# Minibinder substitutions against a Nostocales LytTR-type protein

Target, an HTH LytTR-type domain-containing protein from Nostocales (possibly one domain of it): MYTDVRSQSFFNRISNLVLKFYDHGEYVRVCSLEGIEDNLPIVSRYELDNGLKRLTKDYGFIHIQEEHYYLNINLVKSIRRGTNIDGKPVCYAQPRFYVKGVKLEELELPIKYFPLIQKALHIKR

Starting binder, 63 residues: SREIERRTRGMAMPELRHATYQELSRLFRRGRIERPAARATLREIRAAESMRALLRILERLMA

Structure prediction before any mutation:
Amino acid sequence: MYTDVRSQSFFNRISNLVLKFYDHGEYVRVCSLEGIEDNLPIVSRYELDNGLKRLTKDYGFIHIQEEHYYLNINLVKSIRRGTNIDGKPVCYAQPRFYVKGVKLEELELPIKYFPLIQKALHIKR
Amino acid sequence: SREIERRTRGMAMPELRHATYQELSRLFRRGRIERPAARATLREIRAAESMRALLRILERLMA
């Protein structure tokens, strides 16, 4: 799969299938709701960086800076506040259940992302 | 295990450390590990210096 992010159908496909991806500098690791994980070499850093701007601006991804990945809010069912093992506030994002026979677990995120994700979930309605 | 190998294939060390932490967090939220043990395991995750060390922790958490 190319990292060519210029086509509308590519963006629509990514927004419907890819839950998150990691930018490792030399490759991108994509993680889908179907449980498929692929390493995709970066052919053009410039085109990928421009595509990432499009994904975050127009296609419902947010950059989780602390963990160096991008999360697809279109595939998040709900978000809640909670506390972590150290007793510090966090939030938990529940992915939508897409994969037959596999229930995806909540993702723990830094609390600063709670207002952004909550607002985005309300706008989608 | 084979499931762990499938789920972690292609991960770099920071991603595996985060995935291992997420599994620990899940067990803690579900009451499968108490806070003192969870904190001890969290220290092991933070201190791990190799993929092998992280995978051993993850296997233990998923057993």
């Amino acid at each position: 799969m190319y990292t060519d992010v210029r086509s509308q159908s590519f963006f629509n496909r990514i927004s419907n299938l890819v839950l998150k991806f990691y930018d490792h500098g030399e490759y991108v690791r994509v993680c889908s709701l179907e449980g498929i994980e692929d390493n995709l070499p970066i052919v053009s850093r410039y085109e990928l960086d421009n595509g990432l701007k499009r994904l975050t601006k127009d296609y419902g991804f947010i950059h989780i800076q602390e963990e160096h990945y991008y999360l697809n809010i279109n595939l998040v069912k709900s978000i809640r506040r909670g506390t972590n093992i150290d007793g510090k506030p966090v939030c938990y994002a529940q992915p939508r259940f897409y994969v037959k026979g596999v229930k995806l677990e909540e993702l723990e995120l830094p609390i600063k992302y709670f207002p952004l994700i909550q607002k985005a979930l309300h706008i989608k309605r | 295990s084979r499931e762990i190998e499938r789920r972690t294939r292609g991960m770099a060390m920071p991603e595996l450390r985060h995935a291992t932490y997420q599994e620990l967090s899940r067990l803690f939220r579900r009451g499968r590990i108490e806070r003192p043990a969870a904190r001890a395991t969290l220290r092991e995750i933070r201190a791990a210096e190799s993929m092998r060390a992280l995978l051993r922790i993850l296997e233990r958490l998923m057993a």

The target site included strand residues Tyr22, Arg29, Tyr92 and Glu108, and loop residues His24, Glu67, Ile85, Asp86, Glu105 and Glu106. The binder met it mainly through helices 2 and 3.

All structures and effects here were computed, with each outcome resting on a model's assessment of the interface rather than on measurement. Each variant was made from, and compared with, the best design so far, called the working design. Substitutions always refer to the binder.

## A12P and L42K

Binder loop residue Ala12 grazed target His24 and Tyr27, while Leu42 in helix 3 packed against target Ile85. The pair was predicted to stabilize the complex and was carried forward.

Pro12 rested on target His24, and Lys42 formed a salt bridge with target Asp86, which binder Arg46 no longer did. A stiffer loop or a better-placed charge may have contributed.

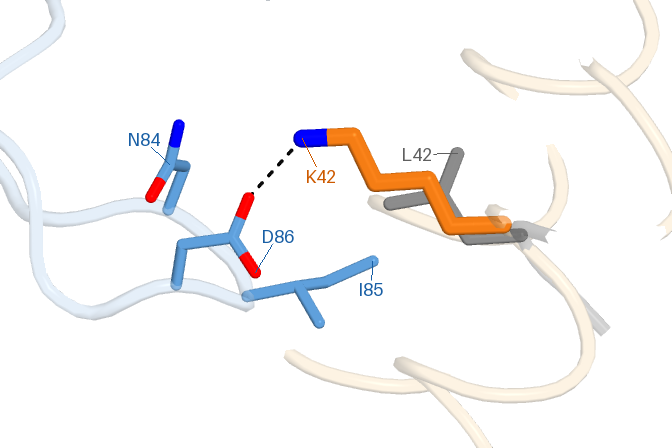
L42K near target Asn84, Ile85 and Asp86, with the old side chain gray, the new one orange and target residues blue. These views use one predicted model apiece and draw its polar contacts as dashes; the text goes by what most predictions agree on, which may be fewer bonds.

## R9Y and R30S

Binder Arg9, in the loop, brushed target Arg29 and Glu37, and Arg30 in helix 2 paired with target Glu105. Predicted binding was essentially unchanged, so the working design stood.

Tyr9 made a backbone hydrogen bond to target Arg29, while Ser30 had no lasting contact. The lost salt bridge was either dispensable or compensated.

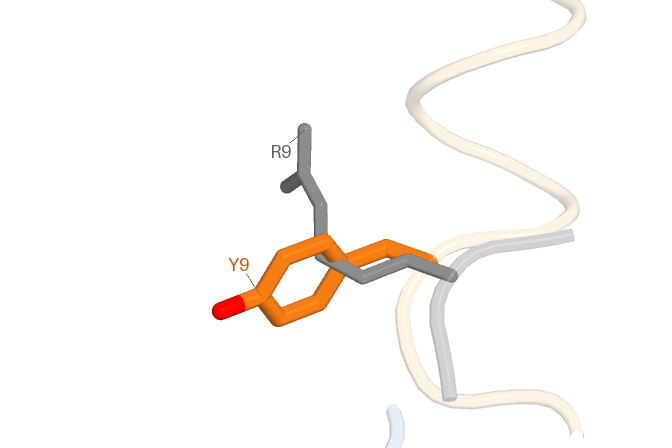
R9Y, with no target residue near enough to be drawn.

## E15D, Y21W and K42L

In helix 2, binder Glu15 lay against target Tyr22, hydrogen-bonded to His24 and formed a salt bridge with Arg29. Binder Tyr21 packed and hydrogen-bonded with target Glu108, and Lys42 paired with target Asp86. The variant was much less likely to bind, by the model.

No reliable pose emerged. Aspartate's shorter reach, tryptophan's missing hydroxyl and the removal of lysine's charge were all plausible causes.

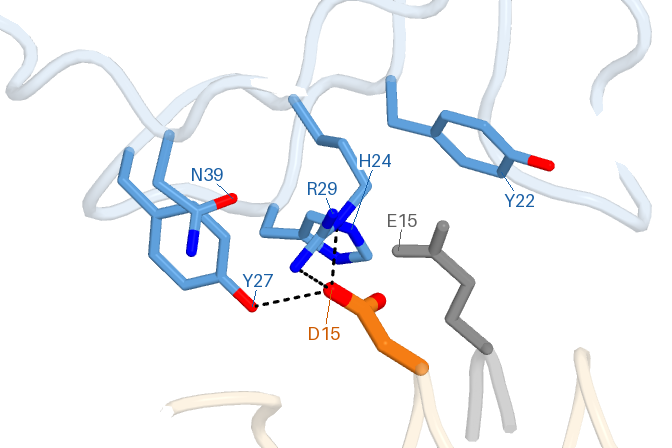
E15D near target Tyr22, His24 and Arg29.

## R9L and L24M

Binder Arg9 had only marginal contact with target Arg29 and Glu37, while Leu24 in helix 2 leaned on target Ile85. This variant underperformed in silico and was dropped.

Leu9 still grazed target Arg29, and Met24 still met Ile85. Binder Met11 gained packing on target Arg29, and binder Lys42 replaced Arg39 against target Ile85. These small shifts did not clearly explain the decline.

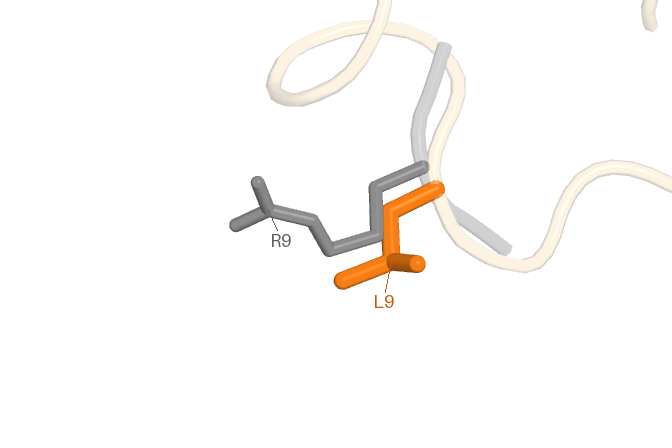
R9L, with no target residue within drawing distance.

## Y21R and Q22R

Both binder residues engaged target Glu108: Tyr21 through packing and a hydrogen bond, Gln22 through packing and a hydrogen bond to its backbone. Gln22 also touched target Leu107. The calculation strongly disfavored the pair.

The model could not place the binder confidently. Although arginine complements glutamate in charge, this patch probably required a particular shape and hydrogen-bond geometry.

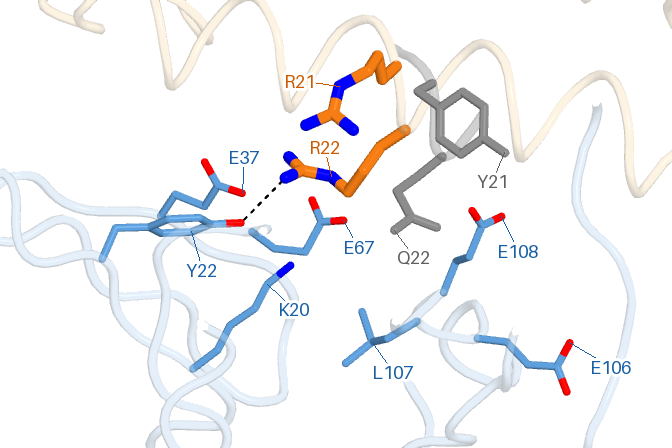
Y21R and Q22R near target Glu67, Leu107 and Glu108.

## L24Y, R29K and R39K

Binder Leu24 and Arg39 (helix 3) both packed on target Ile85, and Arg39 also paired with target Asp86. Binder Arg29 in helix 2 touched target Tyr92 and formed a salt bridge with Glu106, but sat near the like-charged Arg80. Predicted binding was far weaker.

The pose was uncertain. Both lysines preserved charge, so crowding by tyrosine or loss of arginine's broad hydrogen-bonding group may have mattered.

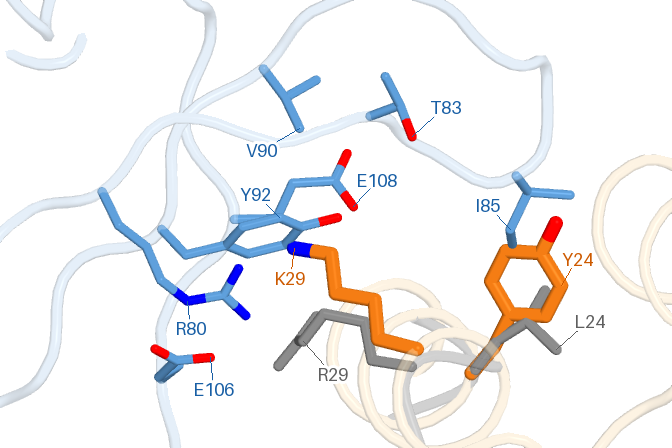
L24Y and R29K, laid onto the earlier design's pose, near target Arg80, Ile85, Tyr92 and Glu106.

## R26F, R29A and L55R

Binder Arg26 in helix 2 packed on target Glu105, and binder Arg29 lay among target Arg80, Tyr92 and Glu106. Leu55 in helix 4 had no persistent target contact. The variant outperformed in silico and became the working design.

Phe26 kept the contact with target Glu105, Ala29 kept that with Tyr92, and Arg55 stayed off the interface. Binder Gly10 gained a backbone hydrogen bond to target Asn39, while binder Ser25 and Phe28 gained packing on target Glu108 and Asn84, respectively. Relieving repulsion from target Arg80 may have outweighed the lost salt bridge, though no substitution was tested alone.

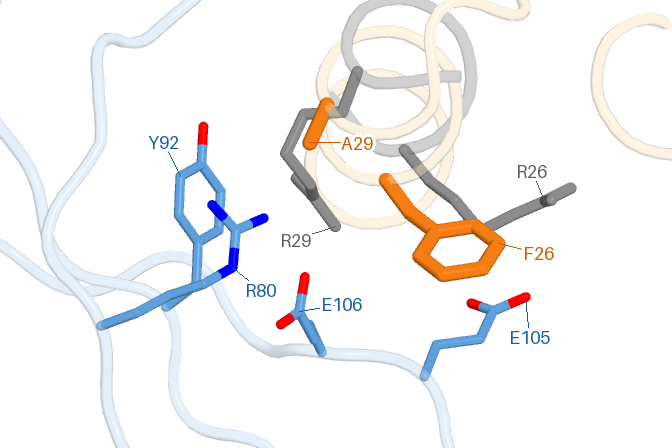
R26F and R29A near target Arg80, Tyr92, Glu105 and Glu106.

## E15Q and A38L

Binder Glu15 contacted target Tyr22, His24 and Arg29, while Ala38 in helix 3 sat against target Ile85. Together the substitutions were predicted to destabilize the complex severely.

No dependable pose was found. Glutamine removed a charge and leucine added bulk where only a methyl group had been; this variant could not separate the two effects.

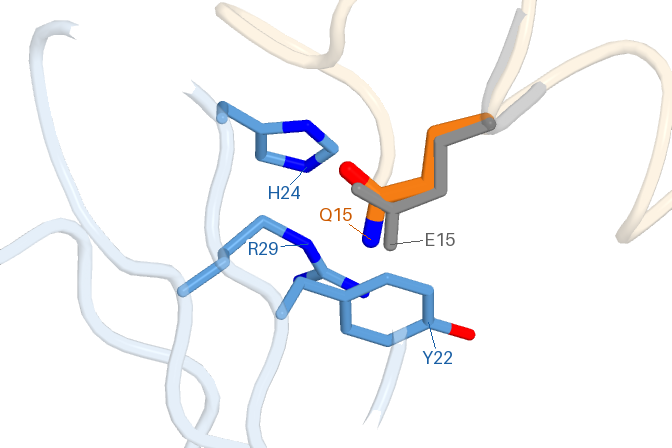
E15Q, laid onto the earlier design's pose, near target Tyr22, His24 and Arg29.

## E15H, E23R and F28L

Binder Glu15 held its salt bridge to target Arg29. Further along helix 2, Glu23 sat near the like-charged target Glu105, and Phe28 covered target Asn84 and Ile85. The variant underperformed by a wide margin in silico.

His15 hydrogen-bonded to target Tyr22 and His24 but lacked the salt bridge, while Arg23 formed one with target Glu105. Leu28 reached only target Ile85, and binder Lys42 shifted its packing from target Asp86 to Ile85. Poorer coverage of that target loop, or histidine's different shape, may have outweighed the new polar contacts.

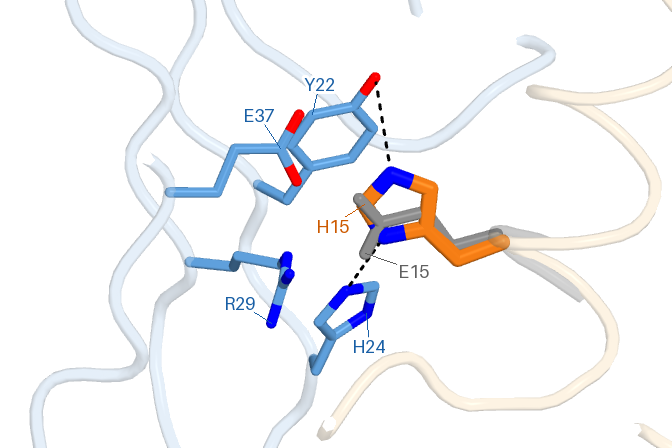
E15H near target Tyr22, His24, Arg29 and Glu37.

## F28Q and R30Q

Binder Phe28 packed on target Asn84 and Ile85, whereas Arg30 only skimmed target Gln94 and Glu106. By the model, this variant was far less likely to bind.

Its placement was unreliable. Since position 30 had earlier accepted serine alongside R9Y, replacing the aromatic ring with a polar amide was the likelier cause.

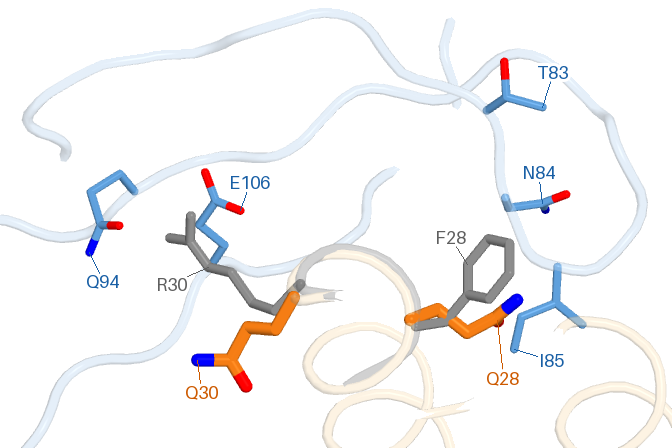
F28Q and R30Q, laid onto the earlier design's pose, near target Asn84, Ile85, Gln94 and Glu106.

## Y21H and Q22R

Binder Tyr21 now touched target Ile85 as well as Glu108, and Gln22 lay along target Leu107 and Glu108. Predicted binding was much weaker.

Again the pose was unresolved. Histidine may have been too short to replace tyrosine, but Q22R, shared with the earlier double-arginine variant, could have explained both losses.

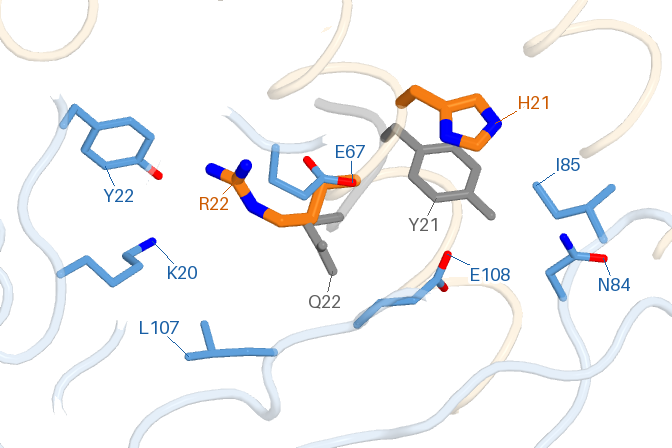
Y21H and Q22R near target Ile85, Leu107 and Glu108.

## E23Y, L24F and R35K

Binder Glu23 faced target Glu105, Leu24 packed on target Ile85, and Arg35 in helix 3 hydrogen-bonded to the backbone of target Asn84 and Ile85. The combination was heavily disfavored by the calculation.

No convincing complex was modelled. Lysine cannot readily span two backbone carbonyls as arginine can, and a ring at position 24 may again have crowded the interface.

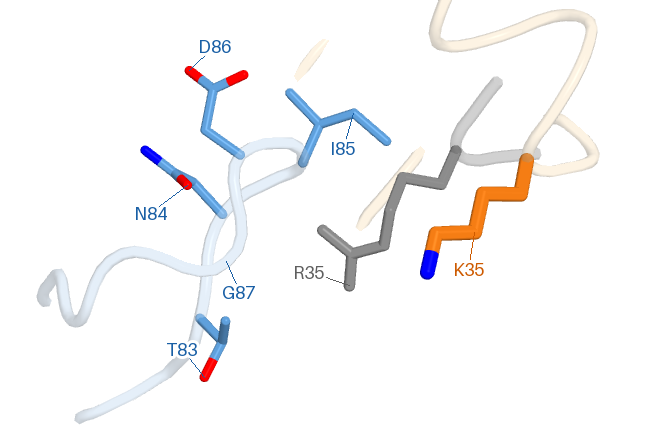
R35K near target Asn84, Ile85 and Asp86.

## Y21R and F28Y

Binder Tyr21 spanned target Ile85 and Glu108, and Phe28 met target Asn84 and Ile85. The model predicted a large destabilization of the complex.

It gave no trustworthy pose. Arginine removed one ring from beside target Ile85, and tyrosine added a hydroxyl to the other, so either could have disturbed the nonpolar packing.

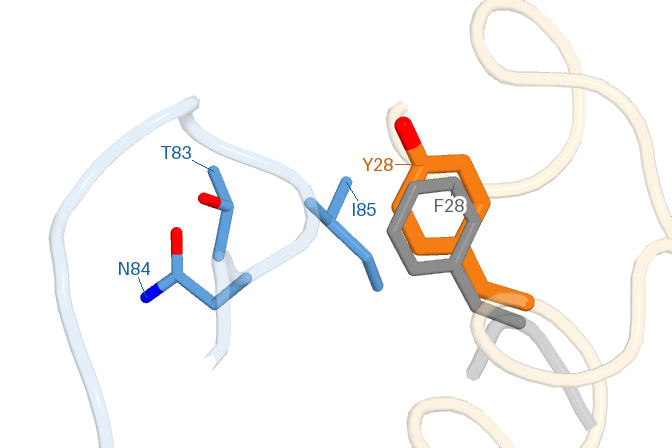
F28Y near target Thr83, Asn84 and Ile85.

## E15Q and E23R

Binder Glu15 engaged target Tyr22, His24 and Arg29, and Glu23 remained close to the negative charge of target Glu105. Predicted binding was stronger, and both substitutions entered the working design.

Gln15 lost contact with target Arg29 but kept its packing on Tyr22 and His24 and its hydrogen bond to His24. Arg23 formed a salt bridge with target Glu105, while binder Tyr21 lost contact with target Ile85. Turning repulsion into attraction plausibly helped. Both substitutions had appeared in poorer variants, which now cast suspicion on their earlier companions: A38L, and E15H or F28L.

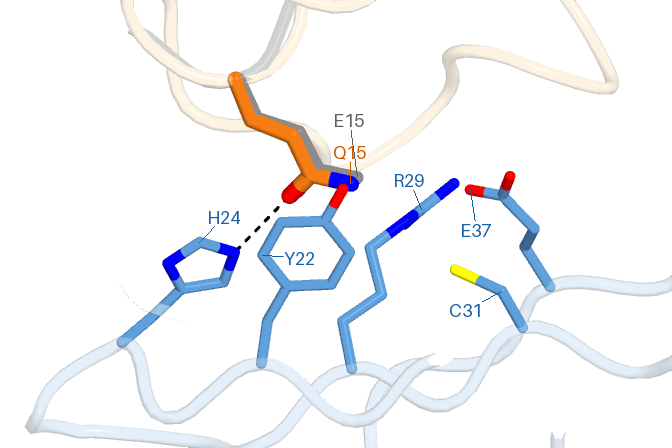
E15Q near target Tyr22, His24 and Arg29.

## Q22N and F28V

Binder Gln22 packed on target Leu107 and Glu108 and hydrogen-bonded to the latter's backbone, while Phe28 lay over target Asn84 and Ile85. The variant fell far short of the working design in silico.

The binder had no well-defined pose. Both side chains were shortened and may no longer have reached their partners.

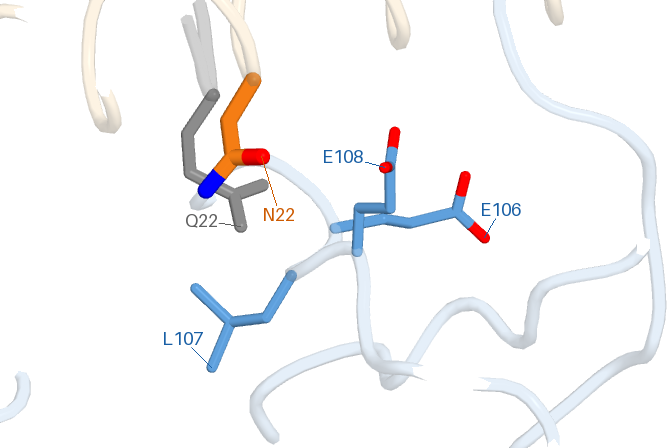
Q22N near target Glu106, Leu107 and Glu108.

## H18R and F26R

Binder His18 in helix 2 packed and hydrogen-bonded with target Glu67, and Phe26 rested on target Glu105. The calculation disfavored this pair strongly.

Arg18 made a salt bridge with target Glu67. Arg26 still touched target Glu105 but approached the positive Lys103, and binder Gln15 lost its packing on target His24. Repulsion and lost packing may have cost more than the salt bridge supplied.

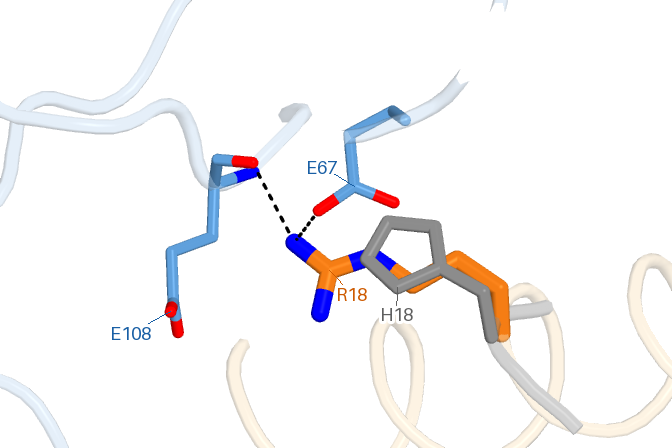
H18R near target Glu67 and Glu108.

## Q15E, Q22R and F26R

Binder Gln15 contacted target Tyr22 and His24, Gln22 met target Leu107 and Glu108, and Phe26 touched target Glu105. The model rated this variant much less likely to bind.

No pose was confident. Glu15 and Arg26 had both supported a pose in earlier designs, making Q22R the leading suspect.

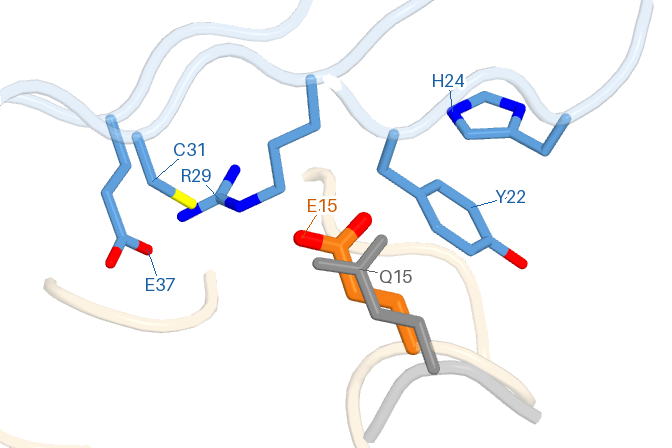
Q15E near target Tyr22, His24 and Arg29.

## The resulting design

The best design overall carried A12P, E15Q, E23R, R26F, R29A, L42K and L55R. Its predicted binding was far stronger than the starting binder's, and its interface was modelled with confidence.

Final sequence: SREIERRTRGMPMPQLRHATYQRLSFLFARGRIERPAARATKREIRAAESMRALRRILERLMA

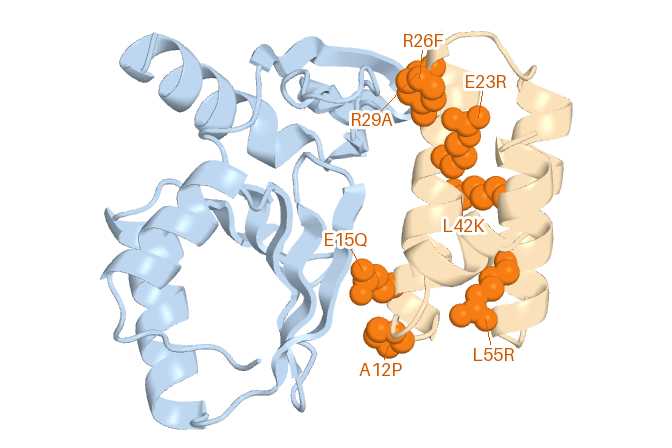
The whole final complex, with the target pale blue, the binder pale orange and side chains that differ from the start as orange spheres.

## What this target wants from a binder

Because substitutions came in groups, these preferences are inferences. Around target Ile85, the predictions favor a closely fitted nonpolar surface of binder Leu24, Phe28 and Ala38. Binder Arg35 and Arg39 hydrogen-bond to that loop's backbone, and Lys42 pairs with target Asp86.

At target Glu67 and Glu108, they favor hydrogen bonds from binder His18, Tyr21, Gln22 and Ser25. Near target His24, they favor binder Pro12 and a glutamine or glutamate at position 15. Binder Arg23 and Phe26 suit target Glu105, and a small neutral residue at binder position 29 suits target Tyr92 and Arg80.

The predictions argue against added bulk at binder positions 24 and 38, against replacing Tyr21, Gln22 or Phe28, and against positive charge near target Arg80 or Lys103. They favor arginine where it fits a specific partner, rather than beside every target glutamate.